An antibody Fv against a bacterial DUF503 domain-containing protein

The binder covers a surface formed mainly by two helices of a DUF503 domain-containing protein, together with the loop and strand that follow the second helix. Charged side chains lie here beside hydrophobic ones and exposed backbone. All the structures and effects that follow come from computation, and none from experiment.

The target sequence is: MVVVGAVKIELYIHGAQGLKEKRSVVKRVLNRLRENFPVSAAEVEDMDLHQKAVIACALVTNDKSHANSVLDKLVDYLVGTGLCEVGRASIELINL

The starting Fv is: VH: DVQLQQSGAELVRPGASVKLSCKASGYTFTKGVSHWVKQTPVHGLEWIGAIDPQDGFTAYSQKFKGKATKTADKSSSTAYMELRSLTSEDSAVYYCTINDIKAFSLDYWGQGTLVTVSS VL: DIVMTQSPKSMSMSVGERVTLSCKASENVRNYVSWYQQKPEQSPKLLIYGGSNRHTGVPDRFTGSGSATDFTLTLSSVQAEDLADYYCGQSRGQPGTFGAGTKLELK

This is the structural model for those sequences.
């Protein structure tokens, strides 16, 4: 059984003064996620907004419970850093 | 064994600045996020801000923007917080804390540094 | 800012009694609530994170529960060493915020 776990996460970067600053924060967040979780990650929406980003992360596994656990912990990690505000996070588990 | 050793108590005059330190040991400094928290009897515990020691990125509570400046030195595993333009409202115990990957909260706390601002 | 309201402000207990402390958030904070213990002359110590997960080394008599806006910390059998101030805090919003605390005393 092939499971793809995916999550989309809204990020708010209060105080960012322009796109360059926002993109720098998002790049740091994506790097931290890739370092600590077995995911592919990218910014996917709201690329032209100064204080908001939408990122997505995905992993492949054979166990839905494992995929959900990893993605839940990933969201919890972001919230716990306090480095940006985490908005809505939407997890989907997809059987291939 | 995670330890956060904070600098000693400060007695300072209004208008001065103070720089507090927090030396970390027992974990990889760059894997955690360092935080600072103020405690007073009147306002209780207040989050000041966070710093990612890996690249120096900071976030501040709006209340403390302009009052507090955080830095981190990777080579000495030490977080710093400078408080400027001190008033009696800044008299408090200041804690450094860390968030590590296993918990999404303030996992470990330093012993606190008392700052007393007196005329 | 998200306001965290703790009740009661203080309570007196005998060793062995069951204690329940309340923490209410002014907005939905999902499960991003933590509980801290602060003994006299000491710094806060993390007890519970994520609403219900015990931090390393925390005795199993401490139980966190709740979600969204209503959270509780329960001590199933209070010990003398549990006399302290207890704080809840939320990390969903920025800034993170803390309740005013509940003081637990012996009768």
């Amino acid at each position: 059984m092939v499971v793809v776990g995916a999550v989309k996460i809204e990020l708010y970067i209060h105080g960012a003064q322009g796109l360059k600053e926002k993109r720098s924060v998002v790049k740091r967040v994506l790097n931290r996620l890739r370092e600590n979780f077995p995911v592919s990650a990218a910014e996917v929406e709201d690329m032209d907004l100064h204080q908001k980003a939408v990122i997505a992360c995905a992993l492949v596994t054979n166990d839905k419970s494992h995929a959900n656990s990893v993605l839940d912990k990933l969201v919890d990690y972001l919230v716990g850093t306090g480095l940006c505000e985490v908005g809505r996070a939407s997890i989907e588990l997809i059987n291939l | 064994d995670v330890q956060l050793q904070q600098s000693g108590a400060e007695l300072v005059r209004p208008g001065a600045s103070v720089k507090l330190s927090c030396k970390a040991s027992g974990y990889t400094f760059t894997k955690g996020v360092s935080h600072w928290v103020k405690q007073t009897p009147v306002h209780g515990l207040e989050w000041i801000g966070a710093i990612d020691p890996q690249d120096g990125f900071t976030a501040y509570s709006q209340k403390f923007k302009g009052k507090a400046t955080k830095t981190a030195d990777k080579s000495s595993s030490t977080a710093y917080m400078e408080l400027r333009s001190l008033t009696s409202e800044d008299s408090a115990v200041y804690y450094c804390t860390i968030n590590d990957i296993k918990a999404f909260s303030l996992d470990y706390w330093g012993q606190g540094t008392l700052v007393t601002v007196s005329s | 800012d998200i306001v965290m309201t703790q009740s009661p402000k203080s309570m007196s207990m005998s060793v062995g009694e069951r204690v329940t402390l309340s923490c209410k958030a002014s907005e939905n904070v999902r499960n991003y609530v933590s509980w801290y213990q602060q003994k006299p002359e000491q710094s806060p110590k993390l007890l519970i994170y994520g609403g219900s997960n015990r931090h390393t080394g925390v005795p199993d008599r401490f139980t966190g529960s709740g979600s969204a806006t209503d959270f509780t910390l329960t001590l199933s059998s209070v010990q003398a060493e549990d006399l302290a101030d207890y704080y809840c805090g939320q990390s969903r919003g920025q800034p993170g915020t803390f309740g005013a605390g509940t003081k637990l005393e012996l009768k």

Numbering runs sequentially along each chain, without a standard antibody scheme. Binder residues carry VH or VL, and all others belong to the target. Each variant is built on the best design so far and compared with it, and its substitutions are kept only if it comes out ahead.

True or false: VH V33I + VH F104Y + VL Q94L makes the Fv a weaker binder in the prediction. False, it is predicted to bind more strongly, and all three substitutions carry forward. VH I33 in CDR-H1 rests against T81, as valine did, and VH Y104 in CDR-H3 keeps the ring against D76. The clearest change is in CDR-L3, where VL Q94 gave a hydrogen bond to the G82 backbone and leucine instead lies across G82, C84 and E85. More buried nonpolar surface may help, but no single substitution can take the credit.

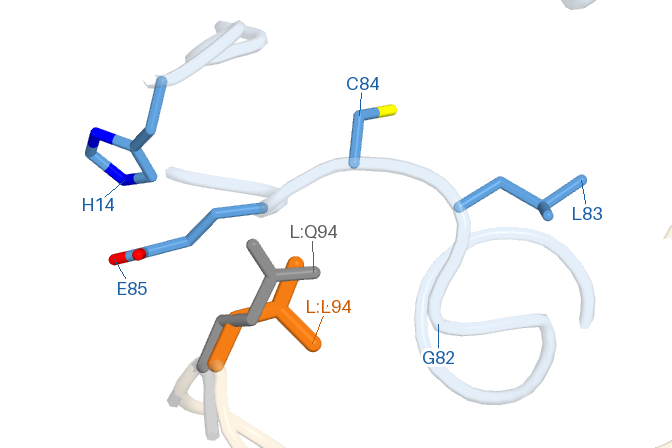
VL Q94L beside G82, C84 and E85, with the old side chain in gray, the new one in orange and the target's residues in blue. In every panel, a dashed line is a polar contact in that particular model; the discussion ignores those that don't recur across predictions.

Would the VH P53S + VH D55F + VL Y32H variant be preferred for engaging the target? No, the best design so far is predicted to bind far better. In CDR-H2, VH position 53 loses its light touch on R32, and VH F55 trades a salt bridge with R28 for a backbone hydrogen bond to it and contact with R28 and R32. In CDR-L1, VL H32 preserves the tyrosine's contacts with D76 and V79. Elsewhere VH Y104 reaches Y77, but contacts with F37, G80 and G87 disappear. The lost charge pair is a plausible culprit, though it is not isolated.

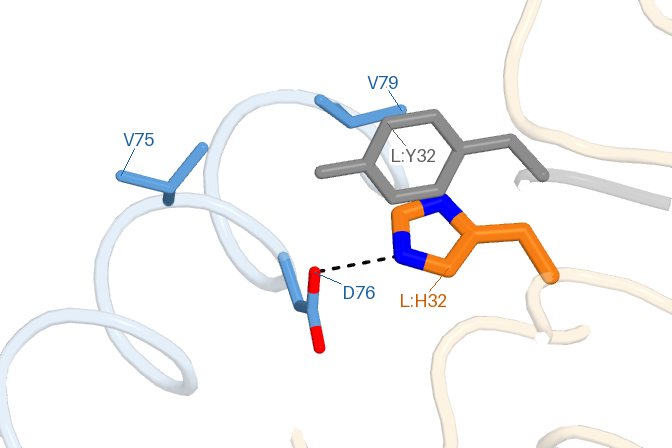
VL Y32H with V75, D76 and V79.

What is VH D52E + VL Y32W + VL L94G likely to do to binding? Likely diminish it greatly, and the complex can no longer be modelled reliably. The substitutions lengthen the CDR-H2 acid that paired with R32, enlarge the ring against D76 and V79, and remove the leucine that covered G82, C84 and E85. Any of them could be responsible.

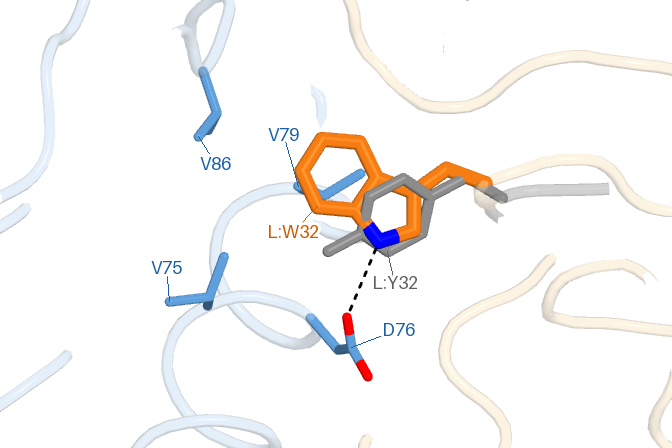
VL Y32W with V75, D76, V79 and V86.

True or false: VH Y104G weakens predicted binding. True, it is computed to be weaker. The tyrosine lay against D76, whereas glycine only grazes D76, V79 and G80. Removing the ring probably leaves a gap over this helix and may also loosen CDR-H3.

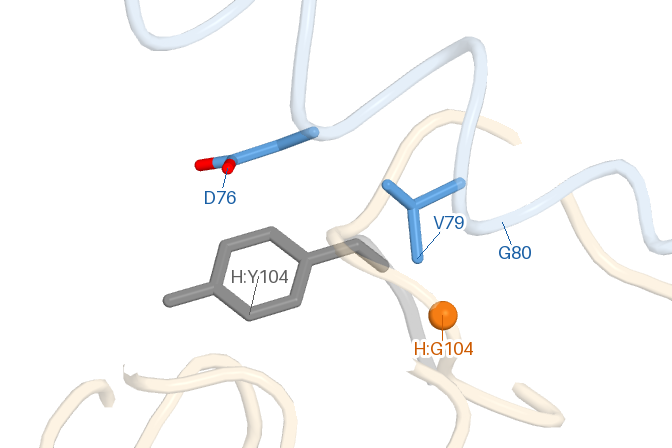
VH Y104G with D76, V79 and G80.

Would the VL S91K variant be preferred over the best design so far? No, its predicted binding is worse. This CDR-L3 serine only brushed V79, while lysine presses against V79 and G80, and VH Y104 now reaches K73. However, VL Y32 loses its hydrogen bond to D76, and VH A59 leaves L83. The long, charged side chain seems to gain contact at the expense of the surrounding fit.

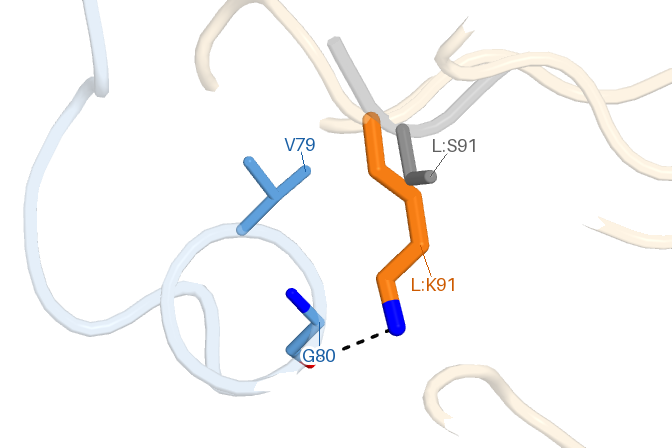
VL S91K with V79 and G80.

What is VH I101K likely to do to binding? Likely weaken it severely, leaving no dependable model of the complex. This CDR-H3 isoleucine nestles against N36, F37 and Y77, where the two helices meet. A lysine would bring a charge into that largely aromatic patch, presumably without a partner to offset the cost of burying it.

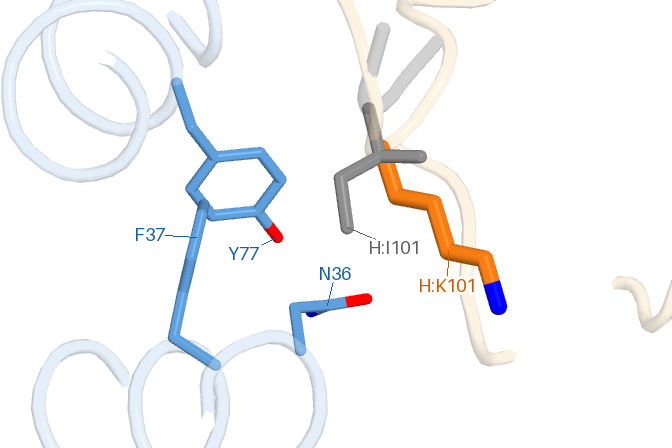
VH I101K with N36, F37 and Y77.

True or false: VL R92Y makes a weaker binder in the model. True, predicted binding falls. The CDR-L3 arginine formed a salt bridge with E85 on the target's strand. Tyrosine cannot replace that charge and only skims V79 and V86, so the missing pair is the likely reason.

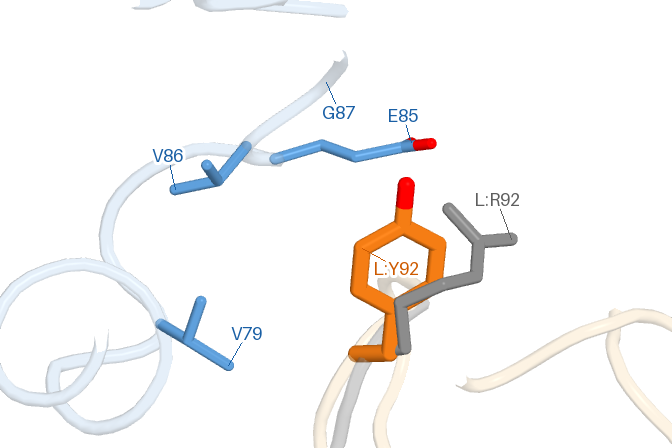
VL R92Y with V79, E85, V86 and G87.

Would the VL Y32V variant be favored for engaging the target? No, it is predicted to bind far worse, and its placement on the target becomes uncertain. Tyrosine both hydrogen-bonded to D76 and covered D76 and V79. Valine has no polar group for the first job and is probably too short for the second.

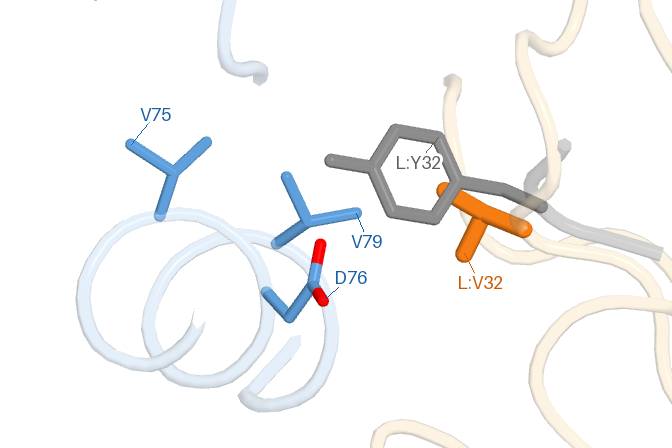
VL Y32V with V75, D76 and V79.

What is VH P53R likely to do to binding? Likely diminish it. Proline and arginine alike make only glancing contact with R32, and far from this site VL R30 loses its hydrogen bond to the G87 backbone. The local contacts explain little. Proline may hold CDR-H2 in shape, and a positive charge near R32 may be unwelcome.

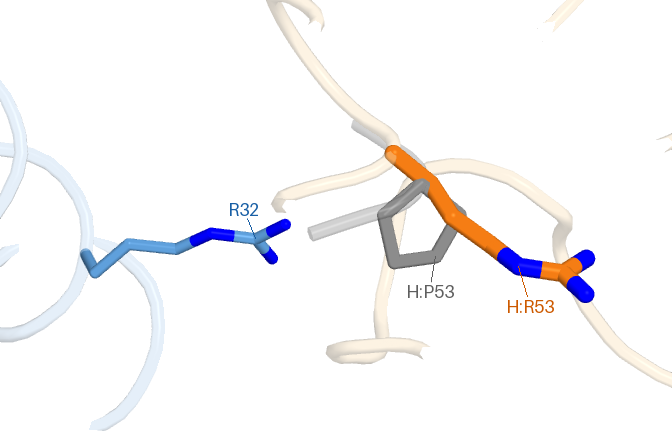
VH P53R with R32.

True or false: VH I33L lowers the expected binding strength. True, and by a wide margin, with no trustworthy bound arrangement emerging. Leucine matches the size and hydrophobicity of the isoleucine that sat against T81, but branches farther from the backbone. Since valine also made that contact, the site appears to want a side chain branched at the beta carbon.

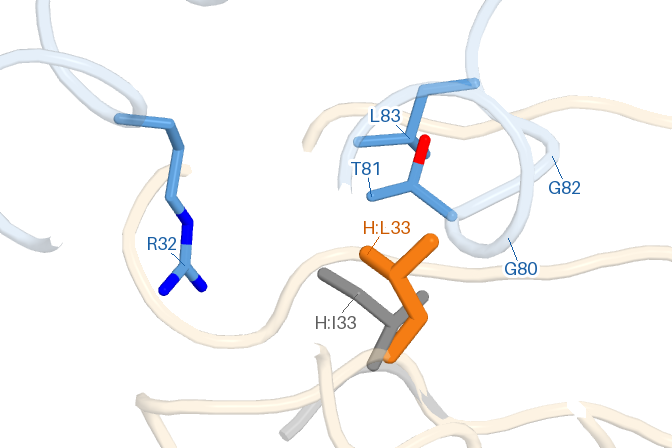
VH I33L, with the variant laid onto the earlier design's pose, near G80, T81, G82 and L83.

Would the VH D107S + VL Y32R + VL L94Q variant be preferred? No, the best design so far has the better predicted binding. VH position 107 in CDR-H3 has no lasting target contact with either residue. VL R32 still meets V79 but lets go of D76, despite their opposite charges. VL Q94 regains the G82 hydrogen bond and touches C84, but covers less than leucine. VH Y104 adds K73 and Y77, and VL R92 bonds to the V86 backbone, while VL R30 releases G87. Losing the hold on D76 may matter, but the blame cannot be apportioned.

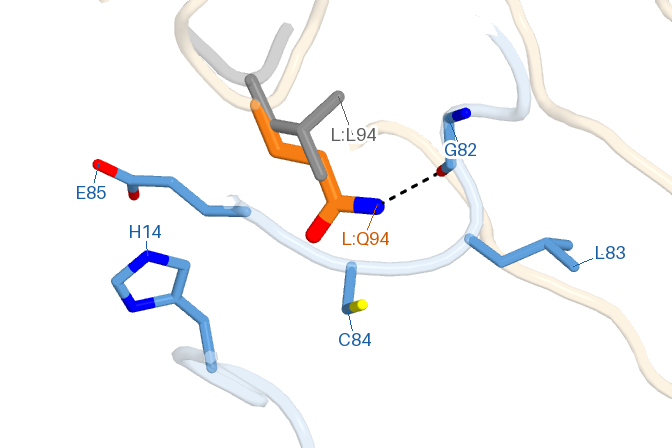
VL L94Q with G82, C84 and E85.

What is VL S91N likely to do to binding? Likely enhance it, so this variant becomes the best design so far. Serine brushed V79, and asparagine brushes V79 and G80 without any new hydrogen bond to the target. Such faint contacts do not explain the gain. Perhaps a modest, neutral side chain fills a space that lysine overcrowded.

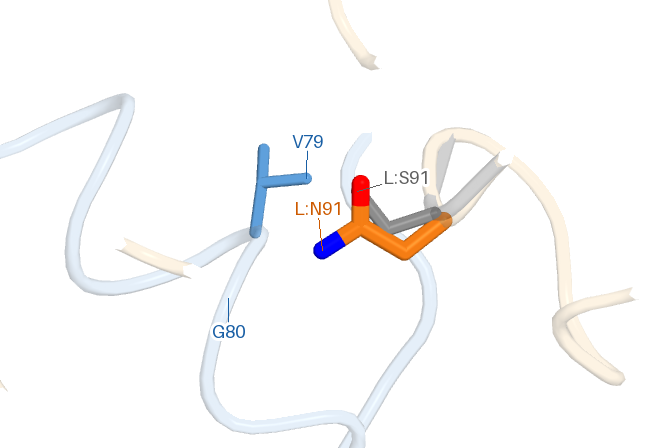
VL S91N with V79 and G80.

True or false: VH K102P makes the Fv a weaker predicted binder. True, it is modelled as weaker. Neither residue at this CDR-H3 position keeps contact with the target. Yet the neighboring VH I101 loses F37, and VL R30 loses a hydrogen bond it had come to make with the V86 backbone, although the VH K31 backbone gains one to R32. Proline probably constrains the loop in a way that shifts the isoleucine.

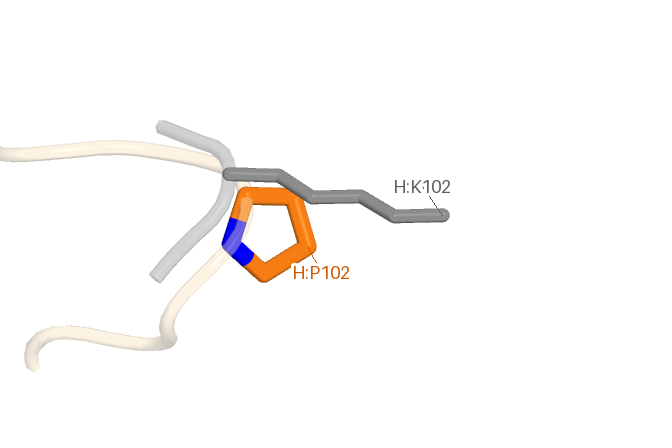
VH K102P, with no target residue close enough to be drawn.

Would the VH F57V variant be preferred over the best design so far? Yes, it is predicted to bind better, and it carries forward. This CDR-H2 phenylalanine touched V25, R28 and L83, and valine keeps V25 and R28. VH D52 now meets R28 and forms a salt bridge with it, and VH Q54 also leans against R28. In exchange, VH I33 loses contact with L83 and VH Q54 its hydrogen bond to R32. The smaller side chain seems to let the loop close around R28.

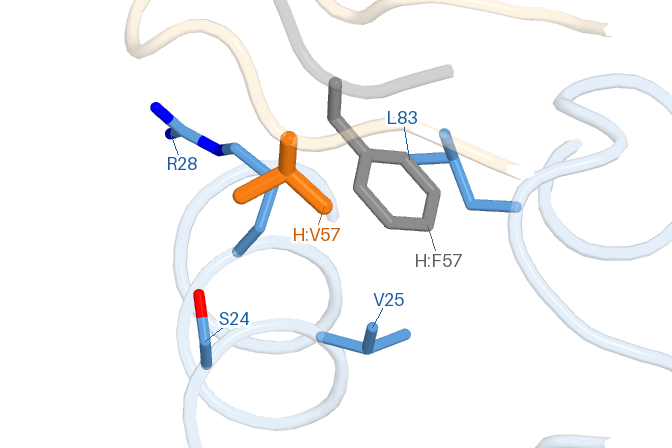
VH F57V with S24, V25, R28 and L83.

What is VH I33V + VH K102P + VL L94G likely to do to binding? Likely reduce it sharply. VH V33 still meets T81, VH P102 grazes D76 and Y77, and VH D52 adds contact with R32. VL L94 had covered G82 and C84 and made a backbone hydrogen bond to E85, whereas glycine only skirts H14 and E85. The proline was already unfavorable alone, and the missing leucine plausibly adds to the loss.

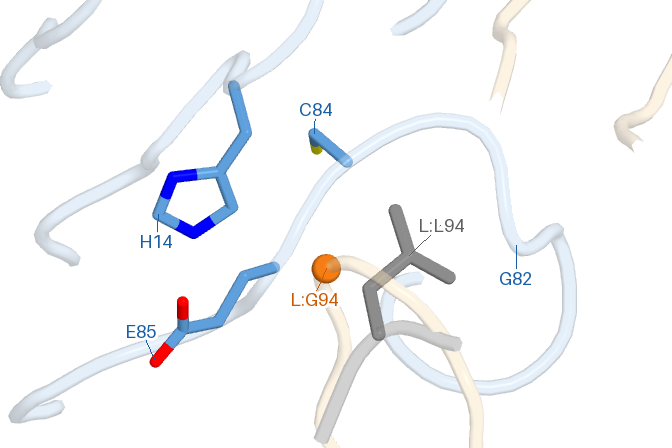
VL L94G with H14, G82, C84 and E85.

True or false: VH I33G + VH Y104F + VL Y32R weakens predicted binding. True, it is computed to be far weaker, and the model cannot settle on how the proteins meet. Glycine removes the side chain against T81, phenylalanine drops a hydroxyl from the ring beside D76, and arginine replaces the tyrosine that bonded to D76. The latter two residues each appeared in well-defined complexes earlier, which casts suspicion on the glycine without isolating it.

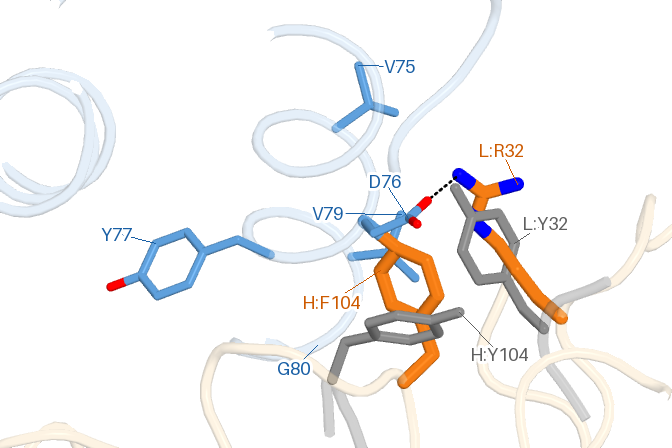
VL Y32R and VH Y104F with D76, Y77, V79 and G80.

The best design overall carries VH V33I + VH F57V + VH F104Y + VL S91N + VL Q94L. It is predicted to bind far better than the starting Fv, with a confidently modelled interface.

Its sequence is: VH: DVQLQQSGAELVRPGASVKLSCKASGYTFTKGISHWVKQTPVHGLEWIGAIDPQDGVTAYSQKFKGKATKTADKSSSTAYMELRSLTSEDSAVYYCTINDIKAYSLDYWGQGTLVTVSS VL: DIVMTQSPKSMSMSVGERVTLSCKASENVRNYVSWYQQKPEQSPKLLIYGGSNRHTGVPDRFTGSGSATDFTLTLSSVQAEDLADYYCGQNRGLPGTFGAGTKLELK

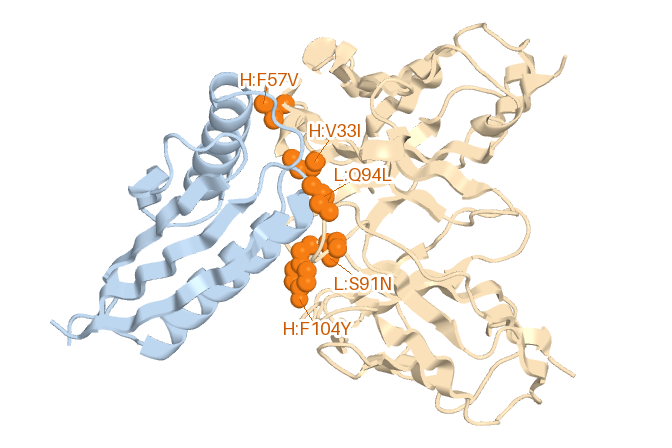
The whole final complex, with the target in pale blue, the binder in pale orange and the side chains that differ from the start as orange spheres.

What, then, does this target want? Along the first helix, the predictions favor acids at VH D52 and VH D55 facing the arginines R28 and R32, with a compact valine at VH position 57. Between the helices, they favor hydrophobic VH I101 against F37 and Y77. Around D76 they favor aromatic rings at VH position 104 and VL position 32, the latter able to donate a hydrogen bond. T81 suits a beta-branched residue at VH position 33, while VH H35 and VH N99, never varied here, bond to the backbone of T81 and G80. In CDR-L3, the predictions favor a modest neutral residue at VL position 91, arginine at VL position 92 opposite E85, and leucine at VL position 94 over G82 and C84, though that leucine is only ever tested alongside other substitutions.

The predictions disfavor lysine at VH position 101 or VL position 91, shrinking the rings beside D76, and removing the partner of E85. They also warn against leucine at VH position 33, replacing VH P53 and putting proline at VH position 102, where changes with little chemical difference or little direct contact appear to disturb the fit.